A nanobody against ComFB from Ferrimonas

The surface this nanobody covers on ComFB, a late competence development protein from Ferrimonas, is mostly helical. One helix runs through the site, mixing charged and polar side chains with hydrophobic ones, and neighbouring helices, a little strand and a loop fill out the rest. All structures and outcomes here are computed predictions, and none has been tested in the laboratory.

Target sequence: MELDIRNYNETLVRQVVLEQGLHLELNEDQLTDLTCLALNKLPARYIRYPVDLAGYTSSTELESMITDARNAIDVALTHLKLHPRQD

Starting nanobody: QVQLVETGGGLVQPGGSLRLSCAASGFNFLLFAMGWARQVPGKGLEWVSYILTFGTPLYQSSVKGRFTISRDNAKSTVYLQMNSLKPEDTAVYYCARDDISKLTLDLLRKFDYWGQGTQVTVSS

In silico complex, binder last:
Amino acid sequence: MELDIRNYNETLVRQVVLEQGLHLELNEDQLTDLTCLALNKLPARYIRYPVDLAGYTSSTELESMITDARNAIDVALTHLKLHPRQD
Amino acid sequence: QVQLVETGGGLVQPGGSLRLSCAASGFNFLLFAMGWARQVPGKGLEWVSYILTFGTPLYQSSVKGRFTISRDNAKSTVYLQMNSLKPEDTAVYYCARDDISKLTLDLLRKFDYWGQGTQVTVSS
Repeated sequence: MELDIRNYNETLVRQVVLEQGLHLELNEDQLTDLTCLALNKLPARYIRYPVDLAGYTSSTELESMITDARNAIDVALTHLKLHPRQD
Repeated sequence: QVQLVETGGGLVQPGGSLRLSCAASGFNFLLFAMGWARQVPGKGLEWVSYILTFGTPLYQSSVKGRFTISRDNAKSTVYLQMNSLKPEDTAVYYCARDDISKLTLDLLRKFDYWGQGTQVTVSS
């Protein structure tokens, strides 16, 4: 028996990556590192999947979560620029 | 049960316009990015446009500047305004929902539920 639980911040981080076009600028390793760094700066926001908890998320709350995801991505990008991978 | 129902397709002359609508039900629309894909005759399925949960649109290069995707969260509806239509835009257009359980950045492979499609034909 599997529990269908997802961290919704994974979805938001991915959407910020798409919004900023980072998927066109960074390779897969950099995107993976960026995503890990950003997620580690965000609190976990678990939801029951596929059943939605419509009562848990208002548009104001979603806007706040999006702002936090954008900030986490900005911090993660700065980190990657200061510590570039050596292949 | 997730349902996506497209309307607004039809026959239009080159240079004309159509507005597609996609009524969504059975899930919390607010939490999902949504998109449009099309099946072009003699070619494969291709993504057309994508709209993020916070409203940011993305477009395939062939439609950018001519098509506008939008969403109305209160009505759980996605729209595709298609202007300056060309014969090569002739296709079955599908509304689709982003699969929030997958972290792929391949926009076509991100969709988990699809509507039944609406035919758009651009012809004299």

Numbering is sequential along each chain and follows no antibody scheme. At the start, the binder's CDR1 lies against target Y8, T57 and L62, and its CDR2 covers target Q15, E19, I66 and R70. CDR3 stretches from target R6 and Y49, across R14, to L18 and H23. Edits always refer to the binder, and each variant is compared with its parent, the best design up to that point.

The first variant carries L52Y and K102W, and the predicted effect is strongly negative. In the parent, binder L52 rests on target Q15 and E19, while binder K102 only grazes target R14. The variant cannot be placed on the target with confidence. The two bulky rings may be hard to accommodate, but neither can be singled out.

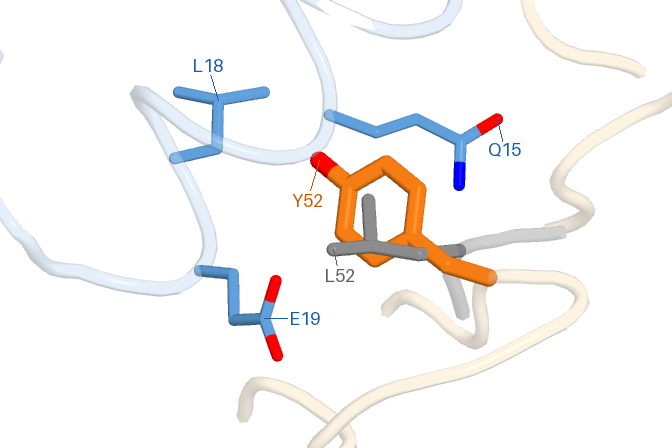
L52Y beside target Q15, L18 and E19, with the old side chain in gray, the new one in orange and target residues in blue. Only one of the repeated predictions is pictured each time, with dashes for its possible hydrogen bonds; only those that persist from model to model count as bonds in the text.

L30D, L31I, R97A and L103V together have a large negative predicted effect. The parent's L30 lies on target L62, and its L31 sits against target Y8 and T57, with a backbone hydrogen bond to Y8. Binder R97 brushes target Y49, and binder L103 meets target E10. No reliable pose emerges for the variant, so it is only a guess that an aspartate suits the hydrophobic CDR1 contact poorly.

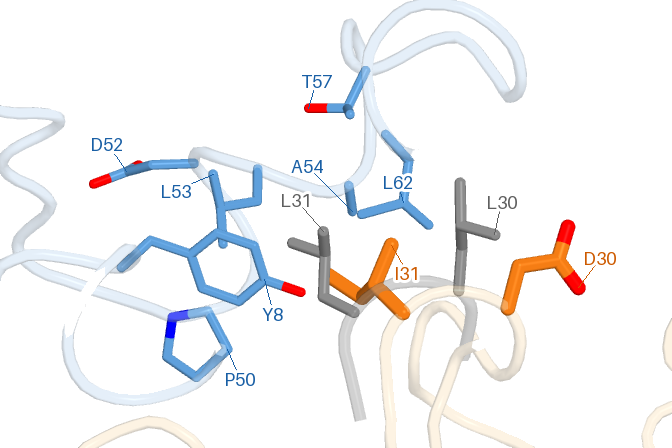
L31I and L30D near target Y8, L53, T57 and L62.

With S101T and K102S, the predicted effect is positive. Threonine at 101 touches target R6 and Y49 just as serine does, position 102 stays at the fringe of target R14, and binder D112 loses its hydrogen bond to target Y49. These contacts do not explain the gain, although removing a lysine near an arginine may ease repulsion. This variant becomes the parent.

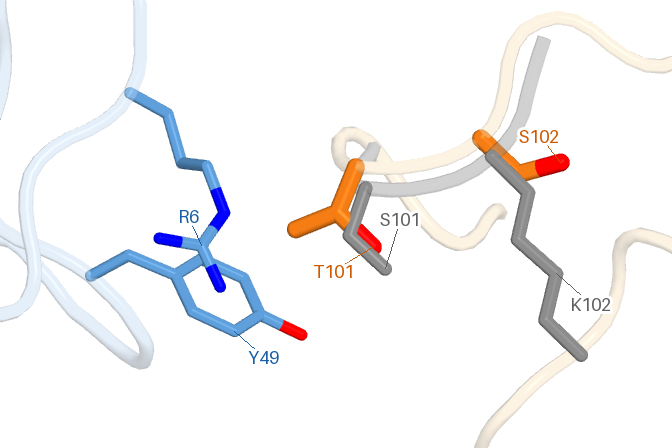
S101T and K102S with target R6 and Y49.

Next come T53I, T101S, L105F and K110S, whose joint predicted effect is positive. Binder I53 gives up threonine's side-chain hydrogen bond to target Q15 but keeps the backbone one, and the restored S101 hydrogen-bonds to target R6. Binder F105 covers target R14, V17, L18 and H23, as the leucine does, and also reaches target L31. At 110, a lysine close to target R14 gives way to a serine that hydrogen-bonds to it. Fuller packing and less repulsion are both plausible causes, and all four edits are carried forward.

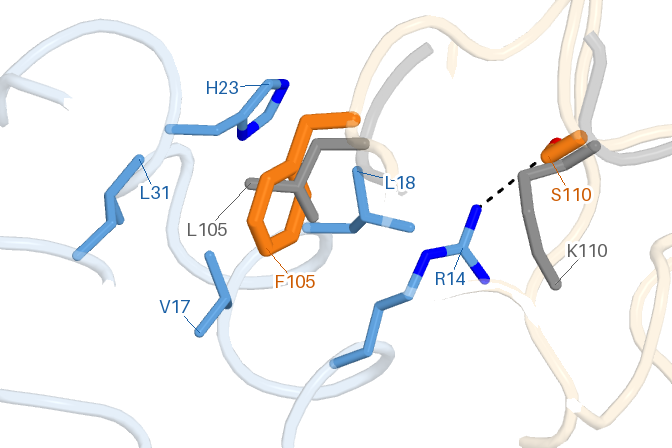
L105F and K110S with target R14, V17, L18, H23 and L31.

For A33P, F54T, S102T and F105Y, the predicted effect is neutral, and the parent stays. Binder P33 settles against target Q15, while T54 keeps only target I66 of the phenylalanine's partners Q15, V16, E19 and I66. Binder T102 remains peripheral, and Y105 covers the same patch as F105. Either ring seems acceptable there, though gains and losses could be cancelling.

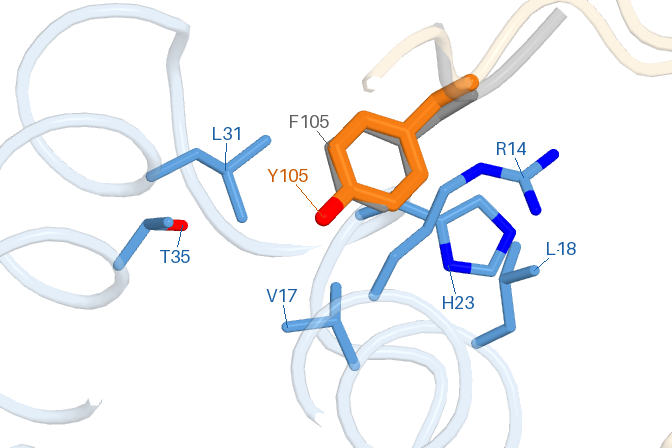
F105Y among target R14, V17, L18, H23, L31 and T35.

Combining L31V, A33R, L58V and S101W gives a negative predicted effect. Binder V31 touches target Y56 in place of Y8, L53 and L62, and the backbone bond to Y8 goes. Binder R33 hydrogen-bonds to target T11 and Q15 but brings its charge close to target R14. Binder W101 trades a hydrogen bond to target R6 for packing across R6, Y8, I47 and Y49, and position 58 stays marginal. The new contacts apparently fail to make up for the displaced CDR1 and the added charge.

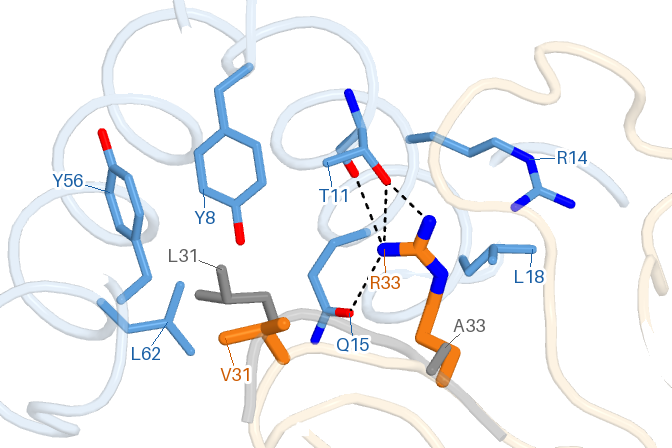
L31V and A33R near target Y8, T11, R14, Q15 and Y56.

The predicted effect of I53L with R97M is negative. Leucine at 53 preserves the backbone bond and packing with target Q15, whereas methionine cannot replace the hydrogen bond that binder R97 makes to target Y49 in this parent. Hydrogen bonds from binder T56 to target E19 and from binder S101 to target R6 also disappear. The cost may lie in these polar losses or in leucine's different branching.

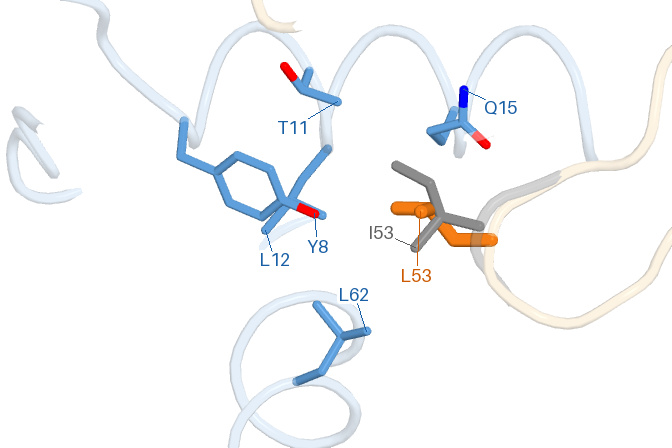
I53L beside target Y8, T11, L12, Q15 and L62.

N28W and A33H have a strongly negative predicted effect. The parent's N28 hydrogen-bonds to the backbone of target L53. The tryptophan instead lies on target V51 and A54, and binder H33 presses on target Q15. Meanwhile binder L30 leaves target L62, and binder L31 loses both its packing and its backbone bond with target Y8. The larger side chains probably lever CDR1 out of its seat.

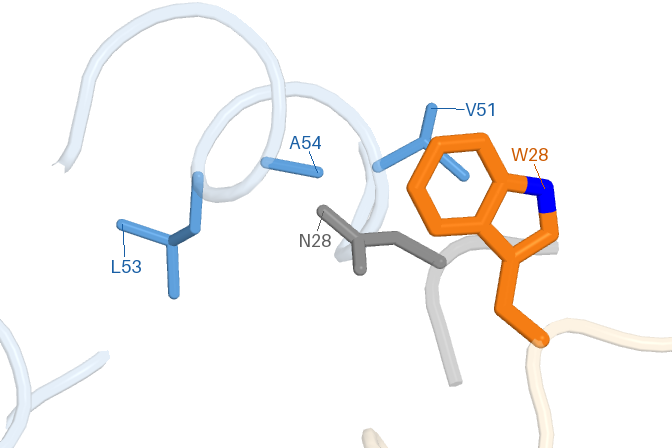
N28W next to target V51, L53 and A54.

A variant with N28D, L30T, D99T and S102T shows a negative predicted effect. Binder D28 loses the bond to the backbone of target L53, perhaps because aspartate lacks asparagine's amide donor, and the shorter T30 scarcely reaches target L62. Positions 99 and 102 only skim target R14 before and after, so the CDR1 edits are the likelier cause.

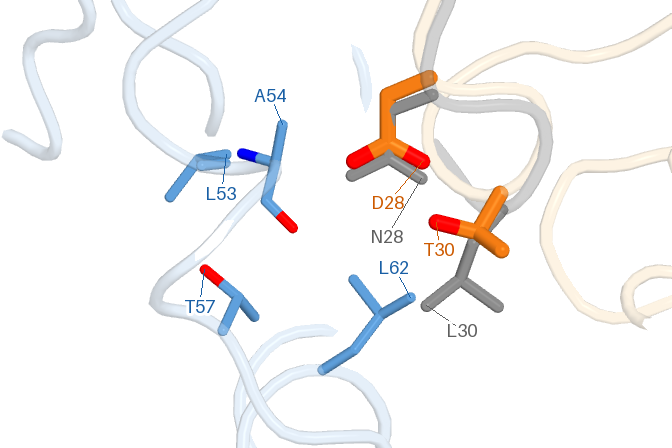
N28D and L30T with target L53, A54, T57 and L62.

Pairing F54S with S102T produces a positive predicted effect. The parent's F54 spreads over target Q15, V16, E19 and I66, whereas serine keeps the I66 contact and hydrogen-bonds to E19. A hydroxyl is plausibly a better neighbour for that carboxylate than a ring. Binder T102 now packs against target R14, which it does not do in the earlier variants that carry it. Although hydrogen bonds from binder Y50 to target Q15 and from binder S110 to target R14 are lost, both edits pass into the new parent.

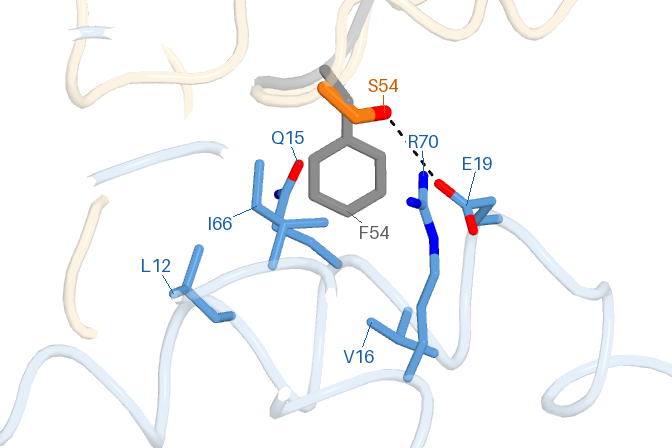
F54S near target Q15, V16, E19, I66 and R70.

When I53T, S54G, I100V and F105L are made together, the predicted effect is large and negative. Binder T53 regains a hydrogen bond to target Q15 but lets go of target L12 and L62, which isoleucine reaches in this parent. Glycine at 54 loses the bond to target E19, valine at 100 falls short of target Y8, and leucine at 105 drops target R14 and L31. Every side chain shrinks, so the loss probably accumulates across the interface.

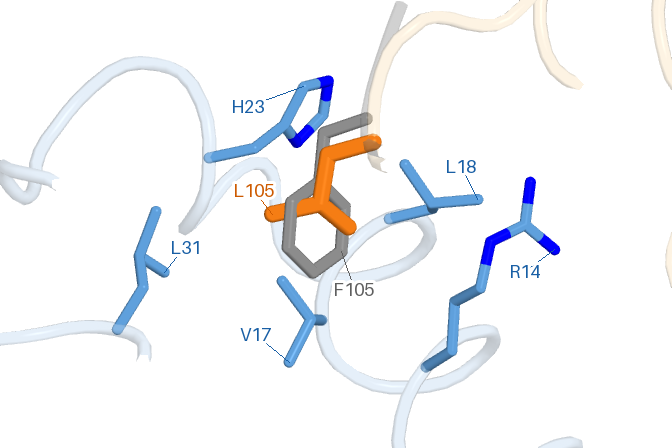
F105L against target R14, V17, L18, H23 and L31.

The set L31A, S54L, S101Q and F105L also has a strongly negative predicted effect. Binder A31 keeps the backbone bond to target Y8 but none of leucine's packing on target Y8, V51 and L62. Binder L54 touches target E63 and I66 without bonding to E19, and binder L105 again loses target R14. Glutamine at 101 still bonds to target R6, which points suspicion at the other three edits.

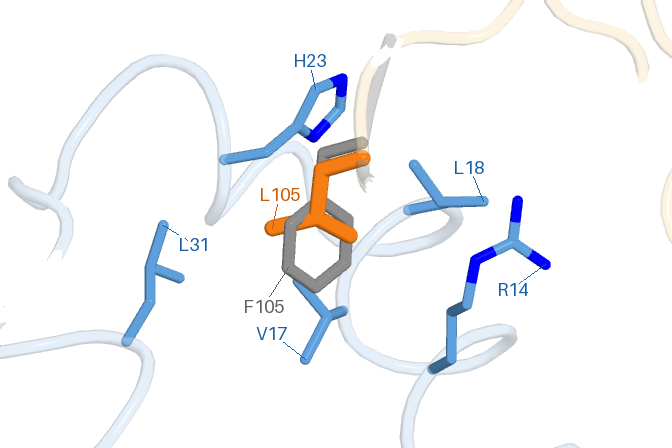
F105L with target R14, V17, L18, H23 and L31 around it.

T102S with F105Y is neutral in its predicted effect, so the parent is retained. Serine at 102 loosens the contact with target R14, while hydrogen bonds return from binder Y50 to target Q15 and from binder S110 to target R14. Tyrosine again reproduces the contacts of phenylalanine, suggesting that the ring matters at 105 and the hydroxyl adds little.

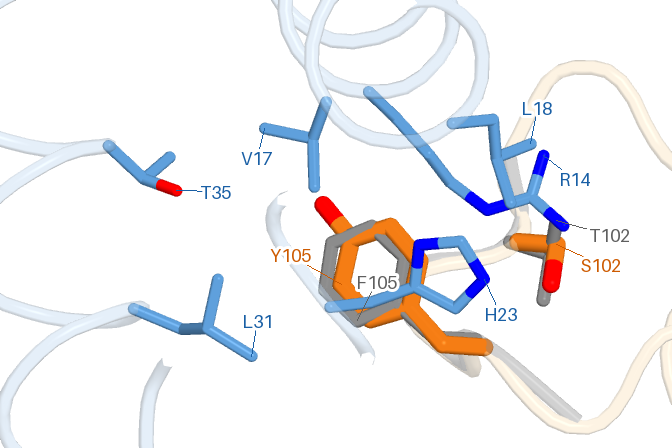
F105Y and T102S near target R14, V17, L18, H23 and L31.

For I53L and S54T, the predicted effect comes out negative. Binder T54 keeps the bond to target E19 and the contact with target I66. Leucine at 53 holds target Q15 but loses target L12 and L62, and binder L31 also slips off L62. Both variants containing I53L fall behind their parents, which suggests that isoleucine's shape fits better, though the edit is never tested alone.

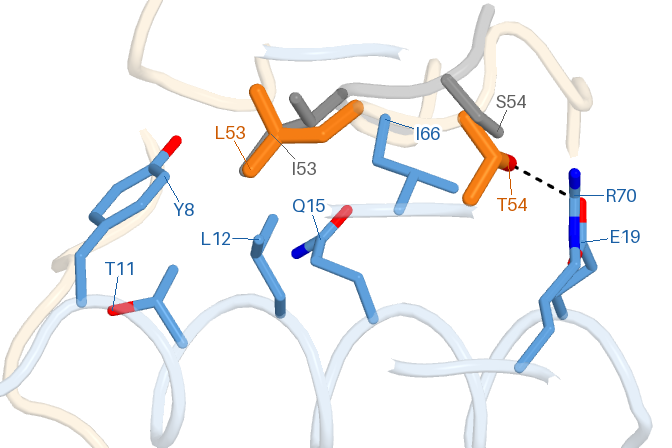
I53L and S54T with target L12, Q15, E19 and I66.

L30K, L31D, A33S and L103I bring a large negative predicted effect. Binder K30 only brushes target T57, S59 and L62, and binder D31 retains the backbone bond to target Y8 without any of leucine's packing. Serine at 33 gains a hydrogen bond to target Q15, and position 103 stays peripheral. Most likely, two charged side chains are poor substitutes for leucines on this hydrophobic surface.

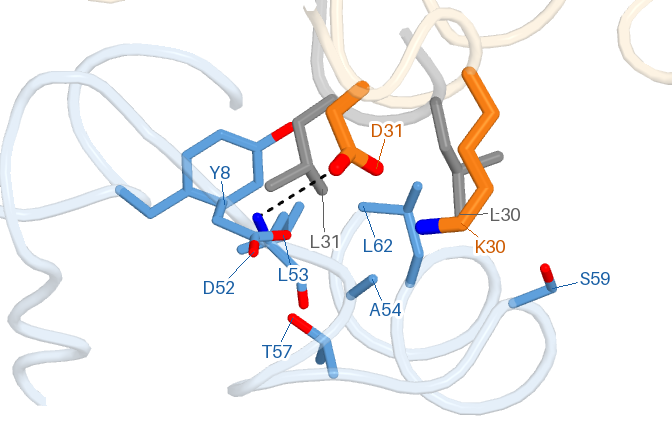
L31D and L30K near target Y8, T57, S59 and L62.

With D98W and S110Q, the predicted effect is negative. Binder D98 forms a salt bridge with target R14, which tryptophan exchanges for packing on target R14 and L18, while binder Q110 finds no stable partner. Elsewhere, binder L31 and F32 lose their packing on target Y8 and V51, respectively. Pairing the arginine's charge appears to be worth more than covering it.

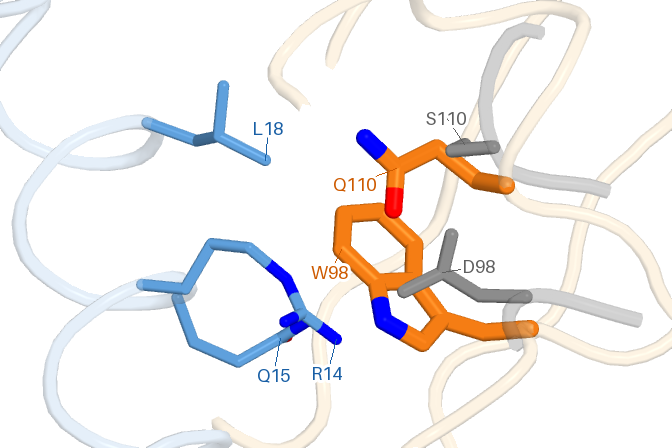
D98W and S110Q beside target R14, Q15 and L18.

L31V plus S54D has a negative predicted effect. Binder V31 keeps target Y8 and touches target L53, but no longer reaches target V51 or L62. Binder D54 makes a salt bridge with target R70, yet sits close to the like charge of target E19, where serine has a hydrogen bond. Shorter reach, repulsion or both could account for the result.

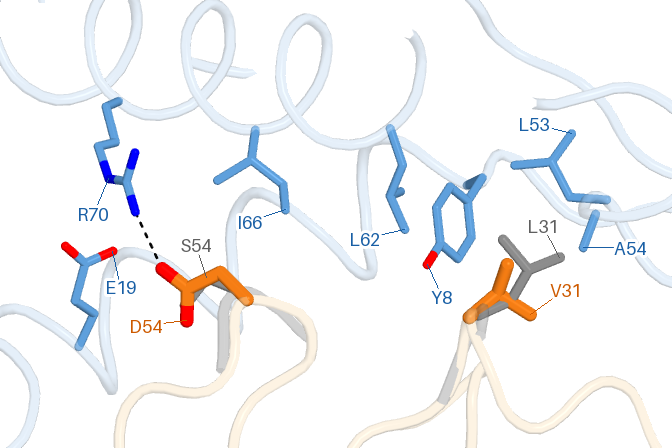
L31V and S54D with target Y8, E19, L53, L62 and R70.

The best design overall is the parent established by F54S and S102T. It differs from the start by T53I, F54S, K102T, L105F and K110S, ranks far above it, and has a confidently predicted interface.

Its sequence: QVQLVETGGGLVQPGGSLRLSCAASGFNFLLFAMGWARQVPGKGLEWVSYILISGTPLYQSSVKGRFTISRDNAKSTVYLQMNSLKPEDTAVYYCARDDISTLTFDLLRSFDYWGQGTQVTVSS

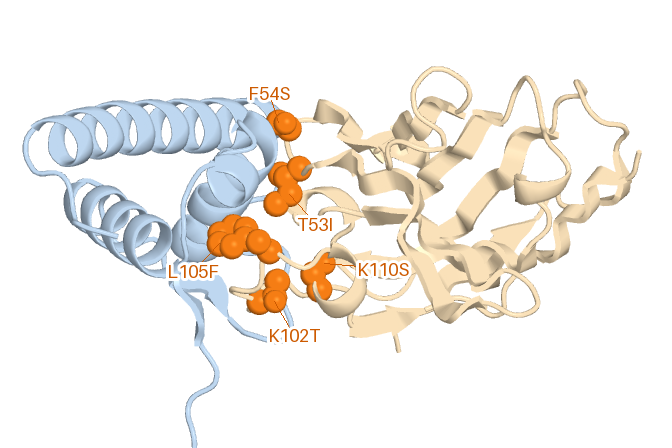
The whole final complex, with the target in pale blue, the binder in pale orange and side chains that differ from the start as orange spheres.

Against this target, the predictions favor a binder that fills the hydrophobic patches flanking the central helix. That means leucines at binder 30 and 31 for target Y8, V51 and L62, isoleucine at 53 for target L12, Q15 and L62, and isoleucine at 100 for target Y8, T11 and Y49. Position 105 does best with phenylalanine or tyrosine over target R14, V17, L18, H23 and L31. Backbone hydrogen bonds from binder 31, 53 and 100 to target Y8, Q15 and T11 accompany this packing.

Around the target's charges, they favor small polar partners: aspartate at 98 and threonine at 102 for target R14, with serine nearby at 110, serine at 54 for target E19, and serine at 101 for target R6. They disfavor positive charge near target R14, negative charge near target E19, shortened or charged side chains at binder 30 and 31, and bulk at binder 28 and 33. Because every variant combines edits, each of these preferences remains an inference from the series as a whole.